Researcher: The target is the DUF2188 domain-containing protein from Alphaproteobacteria.
Target sequence: MQLEDSEMAQKGQHVVPSGGKWAVRRSGAERASGVFSTQEEAVSRARELAKTQGTELYIHGRDGRIRERSSYGKDPYPPKG
Starting nanobody, numbered sequentially along the chain: QVQLQESGGGLVQAGGSLRLSCAKSGRTSRIFSMGWFRQAPGKEREFVAAIMFGIGAENYADSVKGRFTILRDKGMNTAYLQMNSLEPEDTAVYYCAAIRGLRGYGGEYDFWGQGTQVTVSS

Predicted starting complex, target first:
Amino acid sequence: MQLEDSEMAQKGQHVVPSGGKWAVRRSGAERASGVFSTQEEAVSRARELAKTQGTELYIHGRDGRIRERSSYGKDPYPPKG
Amino acid sequence: QVQLQESGGGLVQAGGSLRLSCAKSGRTSRIFSMGWFRQAPGKEREFVAAIMFGIGAENYADSVKGRFTILRDKGMNTAYLQMNSLEPEDTAVYYCAAIRGLRGYGGEYDFWGQGTQVTVSS
């Protein structure tokens, strides 16, 4: 079992509830990339970012659970050394 | 195996405050987020607050926003729920829960505590 290739395993773009609106946040960032009135707007923006960066898109429910996940990356699994 | 244990519950007068703690123990596992839920008699369990460590985000149920604050103690692997301006409708059993790292398509609360009773008298 590989010890780890996912220390920062939650890299990607996250759509999270934010005070009745929806925020896009990148893993590891302290600030939202944007806040939107509808989930659809936030998802559209987050998807574009995830595609550009070749990472994952995570759509959270209001309770913090992940309701949907999409992958646009073919890296880093497995790592190329 | 991560195990979660809540503490800090009790009886408090309306307008008062309590701080709940959720201690993580057992073998080390990465935790993506921790959350607090509550269940009042005769009601469905409901979300209260969550903190997502990996992305620095917090969210609160509308009913507690501005009154409750979720906090963490990184050095002790403990999360807290600071509850201020408590009202009788906050009476419930409060549970902490955790989502481990998202590798492998998780994203569900896999670990739950036993619950701690909070009773707010008028």
């Amino acid at each position: 079992m590989q010890l780890e290739d996912s220390e920062m395993a939650q890299k990607g773009q996250h759509v999270v509830p934010s005070g009745g609106k929806w925020a896009v946040r990148r893993s590891g960032a302290e600030r939202a990339s944007g806040v939107f009135s509808t989930q659809e707007e936030a998802v559209s923006r987050a998807r574009e970012l995830a595609k550009t960066q070749g990472t994952e898109l995570y759509i959270h429910g209001r309770d913090g659970r992940i309701r949907e996940r999409s992958s646009y990356g073919k890296d880093p699994y497995p790592p190329k050394g | 195996q991560v195990q979660l244990q809540e503490s800090g519950g009790g009886l408090v007068q309306a307008g008062g405050s309590l701080r709940l703690s959720c201690a993580k123990s057992g073998r080390t596992s990465r935790i993506f987020s921790m959350g607090w839920f509550r269940q009042a008699p005769g009601k469905e369990r409901e979300f209260v607050a969550a903190i997502m460590f990996g992305i620095g985000a917090e969210n609160y149920a509308d009913s507690v926003k501005g009154r409750f604050t979720i906090l963490r103690d990184k050095g002790m692997n403990t999360a807290y729920l600071q509850m201020n301006s408590l009202e009788p409708e906050d009476t419930a059993v409060y549970y902490c829960a955790a989502i481990r790292g998202l590798r492998g398509y998780g994203g569900e609360y896999d670990f739950w505590g036993q619950g701690t009773q909070v009773t707010v008298s008028s």
Structures and binding effects alike are computed here, not measured, and only experiments could confirm them.

The first design carries one mutation, isoleucine 99 to methionine, in CDR3. In the parent sequence, Ile99 only grazes target Gly64 and Arg65. What happens?

Modeller: The mutation is predicted to improve binding, so Met99 joins the parent sequence. It keeps those light contacts and adds a slight one to target Ile66. Methionine's longer, flexible, nonpolar chain may suit this spot, but such small changes don't fully explain the gain. Elsewhere, the binder's Tyr105 gains a backbone hydrogen bond to target Arg69, while Phe37 loses its packing on target Asp63.

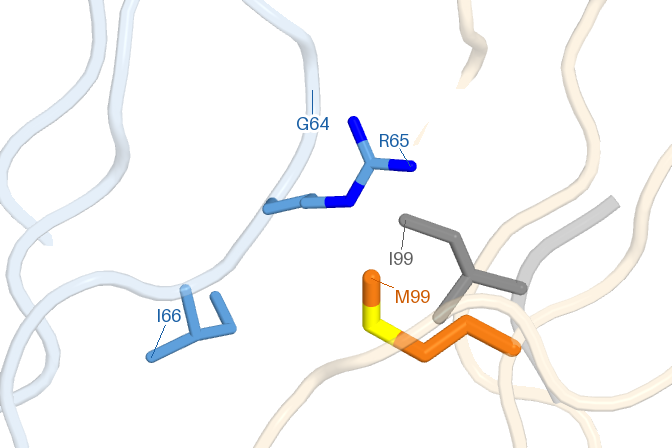
Isoleucine 99 to methionine, with the old side chain in gray, the new one in orange and target residues Gly64, Arg65 and Ile66 in blue. In every panel, a dashed line is a polar contact in that particular model; only those that persist from model to model count as bonds in the text.

Researcher: Next is glycine 56 to asparagine, in CDR2. Gly56 has no side chain to offer and makes only slight contact with target Arg25. Does asparagine change that?

Modeller: Binding is predicted to stay about the same, and the parent sequence keeps Gly56. Asn56 makes a backbone hydrogen bond to Arg25, and its side chain forms another with the backbone of target Ala29. The added polar contact may simply be worth little overall.

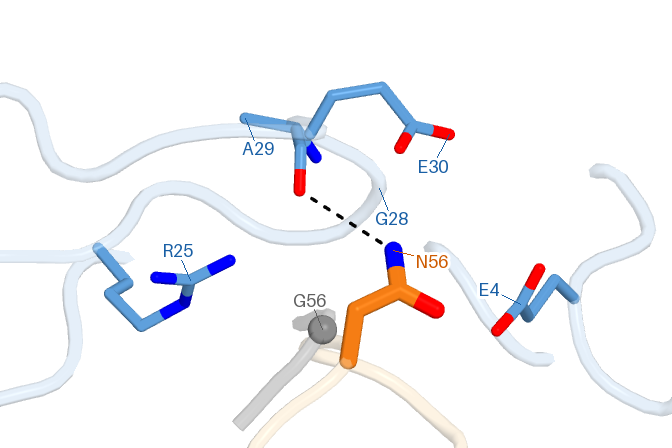
Glycine 56 to asparagine, shown beside target residues Arg25, Gly28, Ala29 and Glu30.

Researcher: Same position, different chemistry: glycine 56 to tyrosine. The starting point is again a bare glycine near Arg25.

Modeller: This design is predicted to strengthen binding, and Tyr56 enters the parent sequence. Its side chain lies against target Gly28, Ala29 and Glu30, while its backbone hydrogen-bonds to Arg25. A large aromatic side chain probably covers this loop in a way that glycine cannot. The binder's Arg30 loses its contact with target Glu7, evidently a tolerable cost in the model.

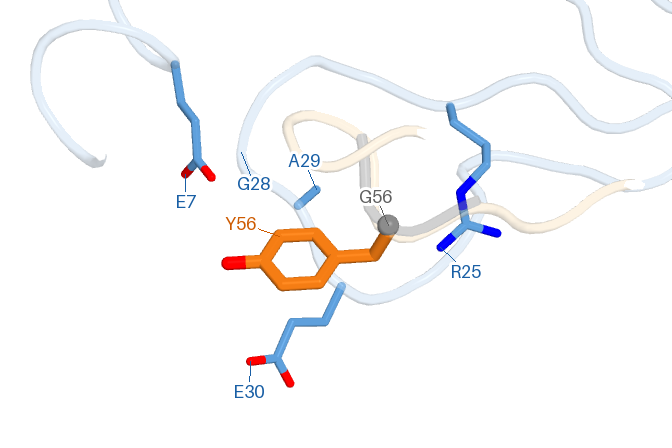
Glycine 56 to tyrosine, shown with target residues Glu7, Arg25, Gly28, Ala29 and Glu30.

Researcher: Now two mutations together: phenylalanine 32 to proline in CDR1 and glycine 101 to threonine in CDR3. Phe32 packs against target Gln10, His14 and His60; Gly101 lightly touches Gln10.

Modeller: The pair is predicted to weaken binding greatly, so the parent sequence stands. Pro32 retains only a faint contact with Gln10, Thr101 has no lasting contact, and the binder shifts on the target. Leu102 also loses its packing on Ile66 and its backbone bond to Arg69. Losing the aromatic ring beside the two histidines is a plausible cause, but the design cannot separate the two mutations.

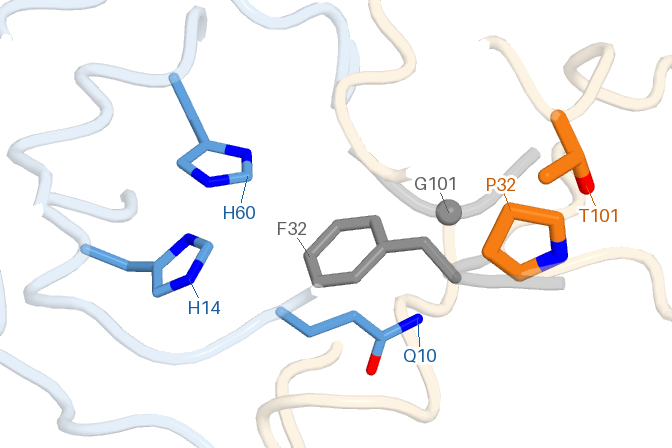
Phenylalanine 32 to proline and glycine 101 to threonine, with target residues Gln10, His14 and His60.

Researcher: What about leucine 102 to proline, in CDR3? Leu102 packs on target Tyr58 and Ile66, and its backbone hydrogen-bonds to Arg69.

Modeller: No clear change in binding is predicted, and Leu102 stays. Pro102 keeps the Tyr58 contact and the backbone bond, and exchanges Ile66 for His14. Since proline is also nonpolar, it may replace enough of what leucine provides.

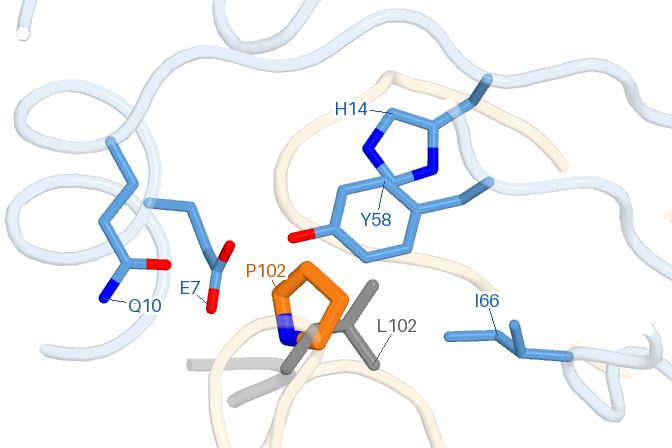
Leucine 102 to proline, with target residues His14, Tyr58 and Ile66 among those drawn.

Researcher: The following design combines phenylalanine 32 to tyrosine with tyrosine 56 to tryptophan. Phe32 still covers Gln10, His14 and His60; Tyr56 lies on Gly28, Ala29 and Glu30.

Modeller: Together they are predicted to impair binding severely, and neither is kept. Tyr32 still packs on both histidines and even hydrogen-bonds to His14. Trp56 keeps its backbone bond to Arg25 but packs only on Glu30. Tryptophan's bulk may fit the small residues Gly28 and Ala29 less well, though the blame cannot be assigned to either mutation.

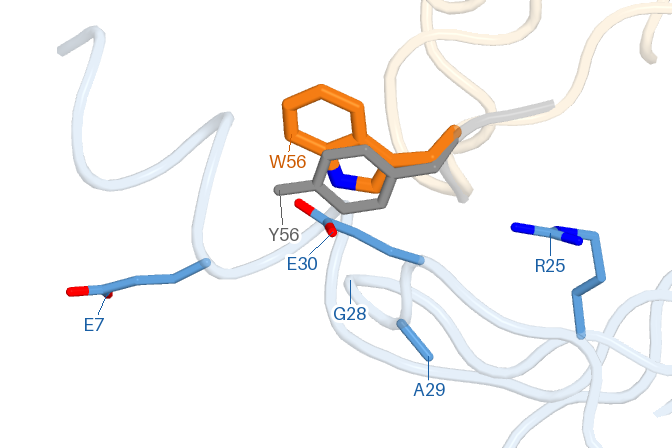
The tyrosine 56 to tryptophan part of the design, with target residues Arg25, Gly28, Ala29 and Glu30.

Researcher: Another pair: alanine 57 to threonine in CDR2 and glycine 101 to leucine in CDR3. Ala57 brushes target Val16 and Arg25, and Gly101 brushes Gln10.

Modeller: This pair is predicted to boost binding, and both mutations pass into the parent sequence. Thr57 hydrogen-bonds to Arg25, and Leu101 packs on Tyr58 and Ile66, taking over from Leu102 as the binder shifts. A polar group near arginine and a nonpolar one on Ile66 both make chemical sense, but their shares of the gain are unknown.

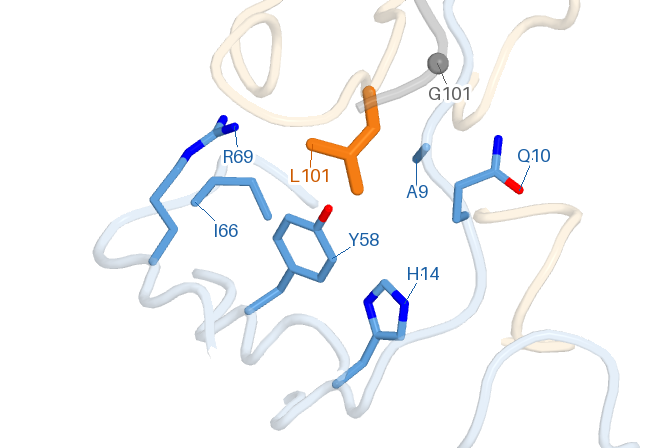
The glycine 101 to leucine part of the design, with target residues Gln10, His14, Tyr58 and Ile66 among those drawn.

Researcher: Back to CDR1, with phenylalanine 32 to leucine alone. In the current parent sequence, Phe32 packs on His14 and His60.

Modeller: The mutation is predicted to diminish binding by a large margin, so Phe32 remains. Leu32 leaves both histidines and packs on Ile66 instead. The binder shifts, and Thr57 loses its bond to Arg25. Leucine is nonpolar but not aromatic, which suggests that the ring matters beside the histidines.

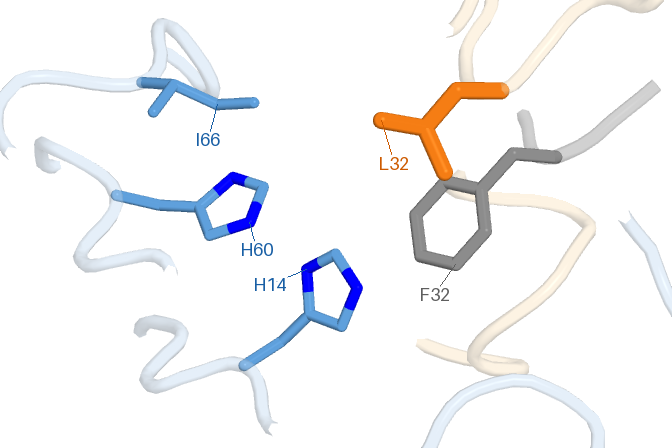
Phenylalanine 32 to leucine, with target residues His14, His60 and Ile66.

Researcher: And isoleucine 55 to phenylalanine, in CDR2? Ile55 packs on target His14 and Arg25, with a backbone hydrogen bond to Arg25.

Modeller: It is predicted to weaken binding greatly; Ile55 stays. Phe55 keeps those contacts and adds Val16, so its own contacts don't explain the loss. Around it, however, the binder shifts: Phe32 leaves His14, Ala50 leaves Asp63, and Gly54 loses its backbone bond to Gly28. The larger ring may displace its neighbours.

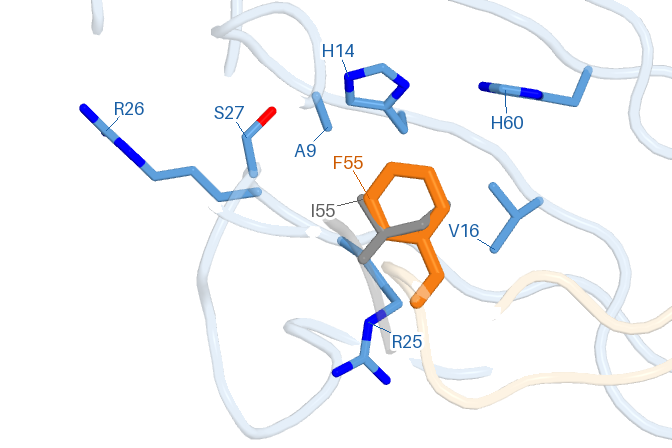
Isoleucine 55 to phenylalanine, with target residues His14, Val16, Arg25 and Ser27 among those drawn.

Researcher: Next come arginine 27 to serine in CDR1 and leucine 101 to tyrosine in CDR3. Arg27 has no lasting target contact, whereas Leu101 packs on Tyr58 and Ile66.

Modeller: Binding is predicted to suffer a large loss, and the parent sequence is unchanged. Ser27 is as detached as Arg27 was. Tyr101 gives up Tyr58 and Ile66 for Gln10, and Phe47 loses its packing on target Arg62. Tyrosine's polar hydroxyl may suit the nonpolar Ile66 less well, but this pair alone doesn't settle which mutation matters.

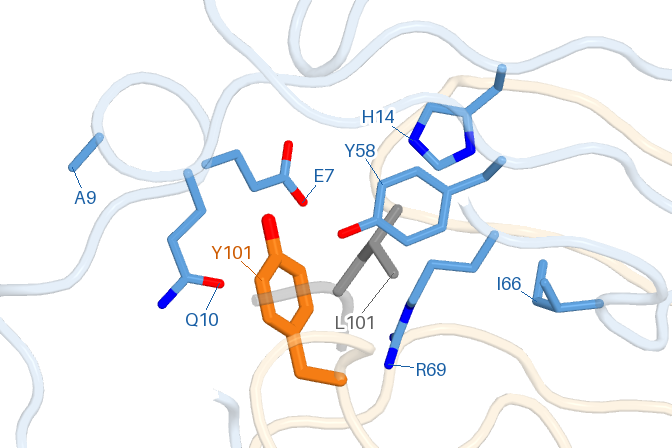
The leucine 101 to tyrosine part of the design, with target residues Gln10, Tyr58 and Ile66 among those drawn.

Researcher: Arginine 30 to phenylalanine is also in CDR1. Arg30 now makes no lasting contact with the target.

Modeller: The predicted binding is essentially unchanged, and Arg30 is retained. Phe30 just grazes target Ser6. With so little contact before or after, a small effect is unsurprising.

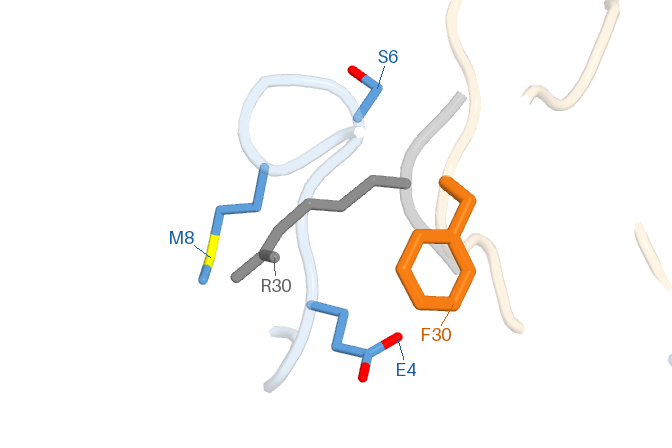
Arginine 30 to phenylalanine, the old binder laid onto the new pose, with target residues Glu4, Ser6 and Met8.

Researcher: Isoleucine 55 to phenylalanine returns, now with glycine 106 to arginine in CDR3. Ile55 packs on His14 and Arg25; Gly106 offers a backbone hydrogen bond to Arg69.

Modeller: The combination is predicted to impair binding severely and is set aside. Phe55 gathers extra contacts with Ala9 and Val16, yet the binder shifts and Gly54 again loses its bond to Gly28. Arg106 loses the bond to Arg69 and only skims Ile66. Putting a positive charge near Arg69 may add repulsion, but that mutation's own effect is not isolated.

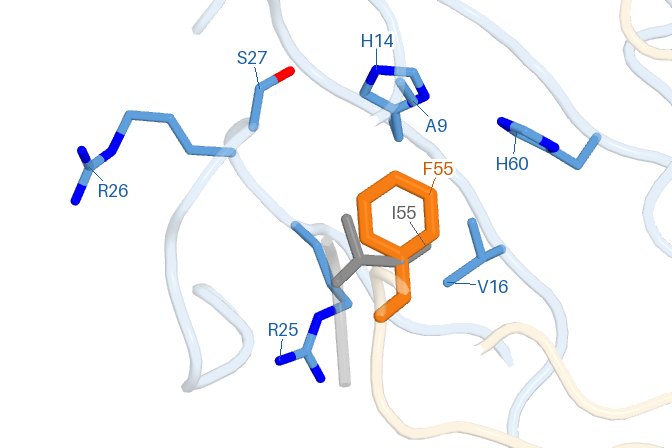
The isoleucine 55 to phenylalanine part of the design, with target residues Ala9, His14, Val16 and Arg25 among those drawn.

Researcher: Phenylalanine 32 to serine swaps the ring on His14 and His60 for a small polar side chain. How does it fare?

Modeller: It is predicted to diminish binding clearly, so Phe32 stays. Ser32 has only slight contact with target Met8 and Gln10, and the binder shifts. Serine is probably too small to replace the ring's packing.

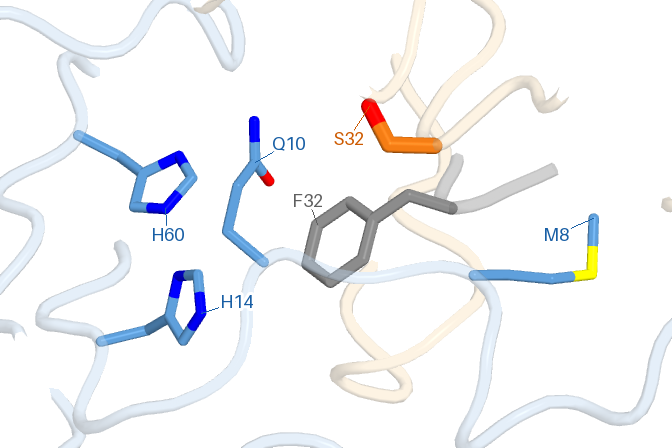
Phenylalanine 32 to serine, with target residues Met8, Gln10, His14 and His60.

Researcher: Leucine 101 to tyrosine now appears alone, again starting from packing on Tyr58 and Ile66.

Modeller: Alone, it is still predicted to weaken binding greatly, and Leu101 is kept. Tyr101 turns to Gln10 as before, and the binder shifts, with Ala50 losing Asp63 and Met52 losing Gly64. This supports the idea that the site prefers a fully nonpolar side chain.

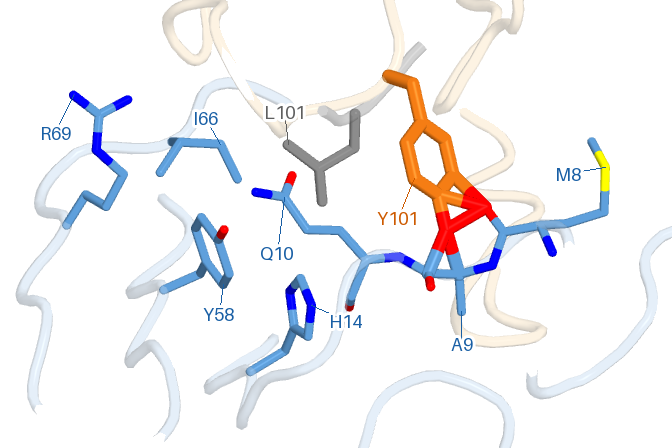
Leucine 101 to tyrosine, with target residues Gln10, His14, Tyr58 and Ile66 among those drawn.

Researcher: Serine 29 to asparagine, in CDR1, changes a residue that barely reaches target Asp5.

Modeller: No real change in binding is predicted, and Ser29 stays. Asn29 has no lasting contact; exchanging one small polar residue for another at the edge probably matters little.

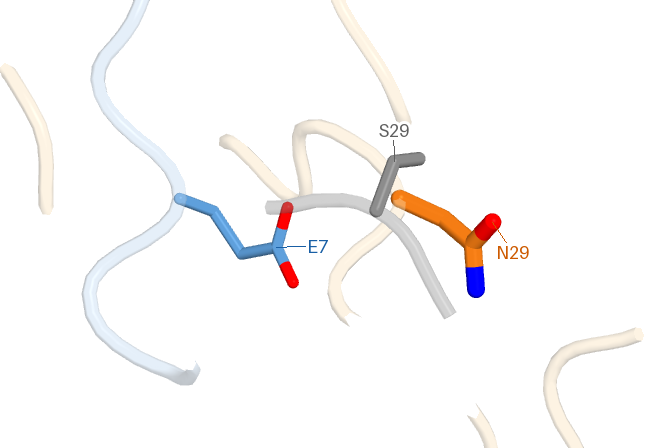
Serine 29 to asparagine, the old binder laid onto the new pose, with target residue Glu7.

Researcher: Arginine 27 to histidine is paired with isoleucine 55 to phenylalanine. Arg27 touches nothing steadily; Ile55 holds His14 and Arg25.

Modeller: The pair is predicted to diminish binding strongly, leaving the parent sequence as it was. His27 remains detached. Phe55 again adds Val16, while Phe32 loses His14 and Gly54 loses Gly28. That matches phenylalanine 55 alone, so its bulk is the likelier problem.

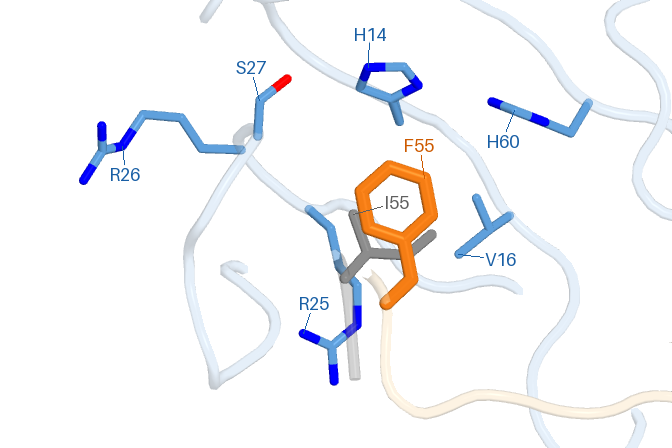
The isoleucine 55 to phenylalanine part of the design, with target residues His14, Val16, Arg25 and Ser27 among those drawn.

Researcher: Which design is best overall, and what does this target want from a binder?

Modeller: The best is the parent sequence carrying Met99, Tyr56, Thr57 and Leu101. It is predicted to bind far more strongly than the starting nanobody, though its modelled interface is only moderately certain.
Best sequence: QVQLQESGGGLVQAGGSLRLSCAKSGRTSRIFSMGWFRQAPGKEREFVAAIMFGIYTENYADSVKGRFTILRDKGMNTAYLQMNSLEPEDTAVYYCAAMRLLRGYGGEYDFWGQGTQVTVSS

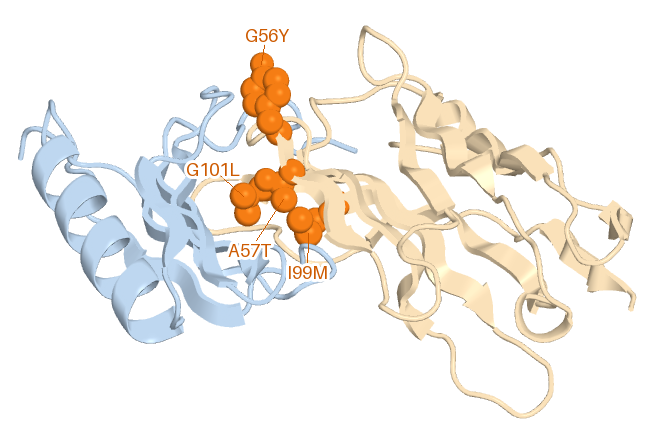
The whole final complex, with the target in pale blue, the binder in pale orange and the side chains that differ from the start as orange spheres.

Modeller: The predictions favor an aromatic phenylalanine at binder position 32, against target His14 and His60. Leucine and serine each lose there on their own; proline and tyrosine were tried only alongside other mutations. Position 55 favors isoleucine: phenylalanine loses alone and in both pairs, despite touching more of the target.

At 56, tyrosine suits the Gly28 to Glu30 loop better than glycine, while asparagine adds nothing clear and tryptophan remains unresolved. At 101, nonpolar leucine fits Tyr58 and Ile66, and tyrosine is best avoided. Threonine 57 offers a polar partner to Arg25, but its gain came together with Leu101's. Methionine is favored at 99, for reasons the contacts only partly show.

Positions 29 and 30 look tolerant, and 102 accepts proline as well as leucine. The backbone bonds from Gly54 to Gly28 and from Gly106 to Arg69 seem worth preserving, though neither was tested in isolation. Above all, more contacts at one residue don't guarantee better predicted binding if the neighbours lose theirs.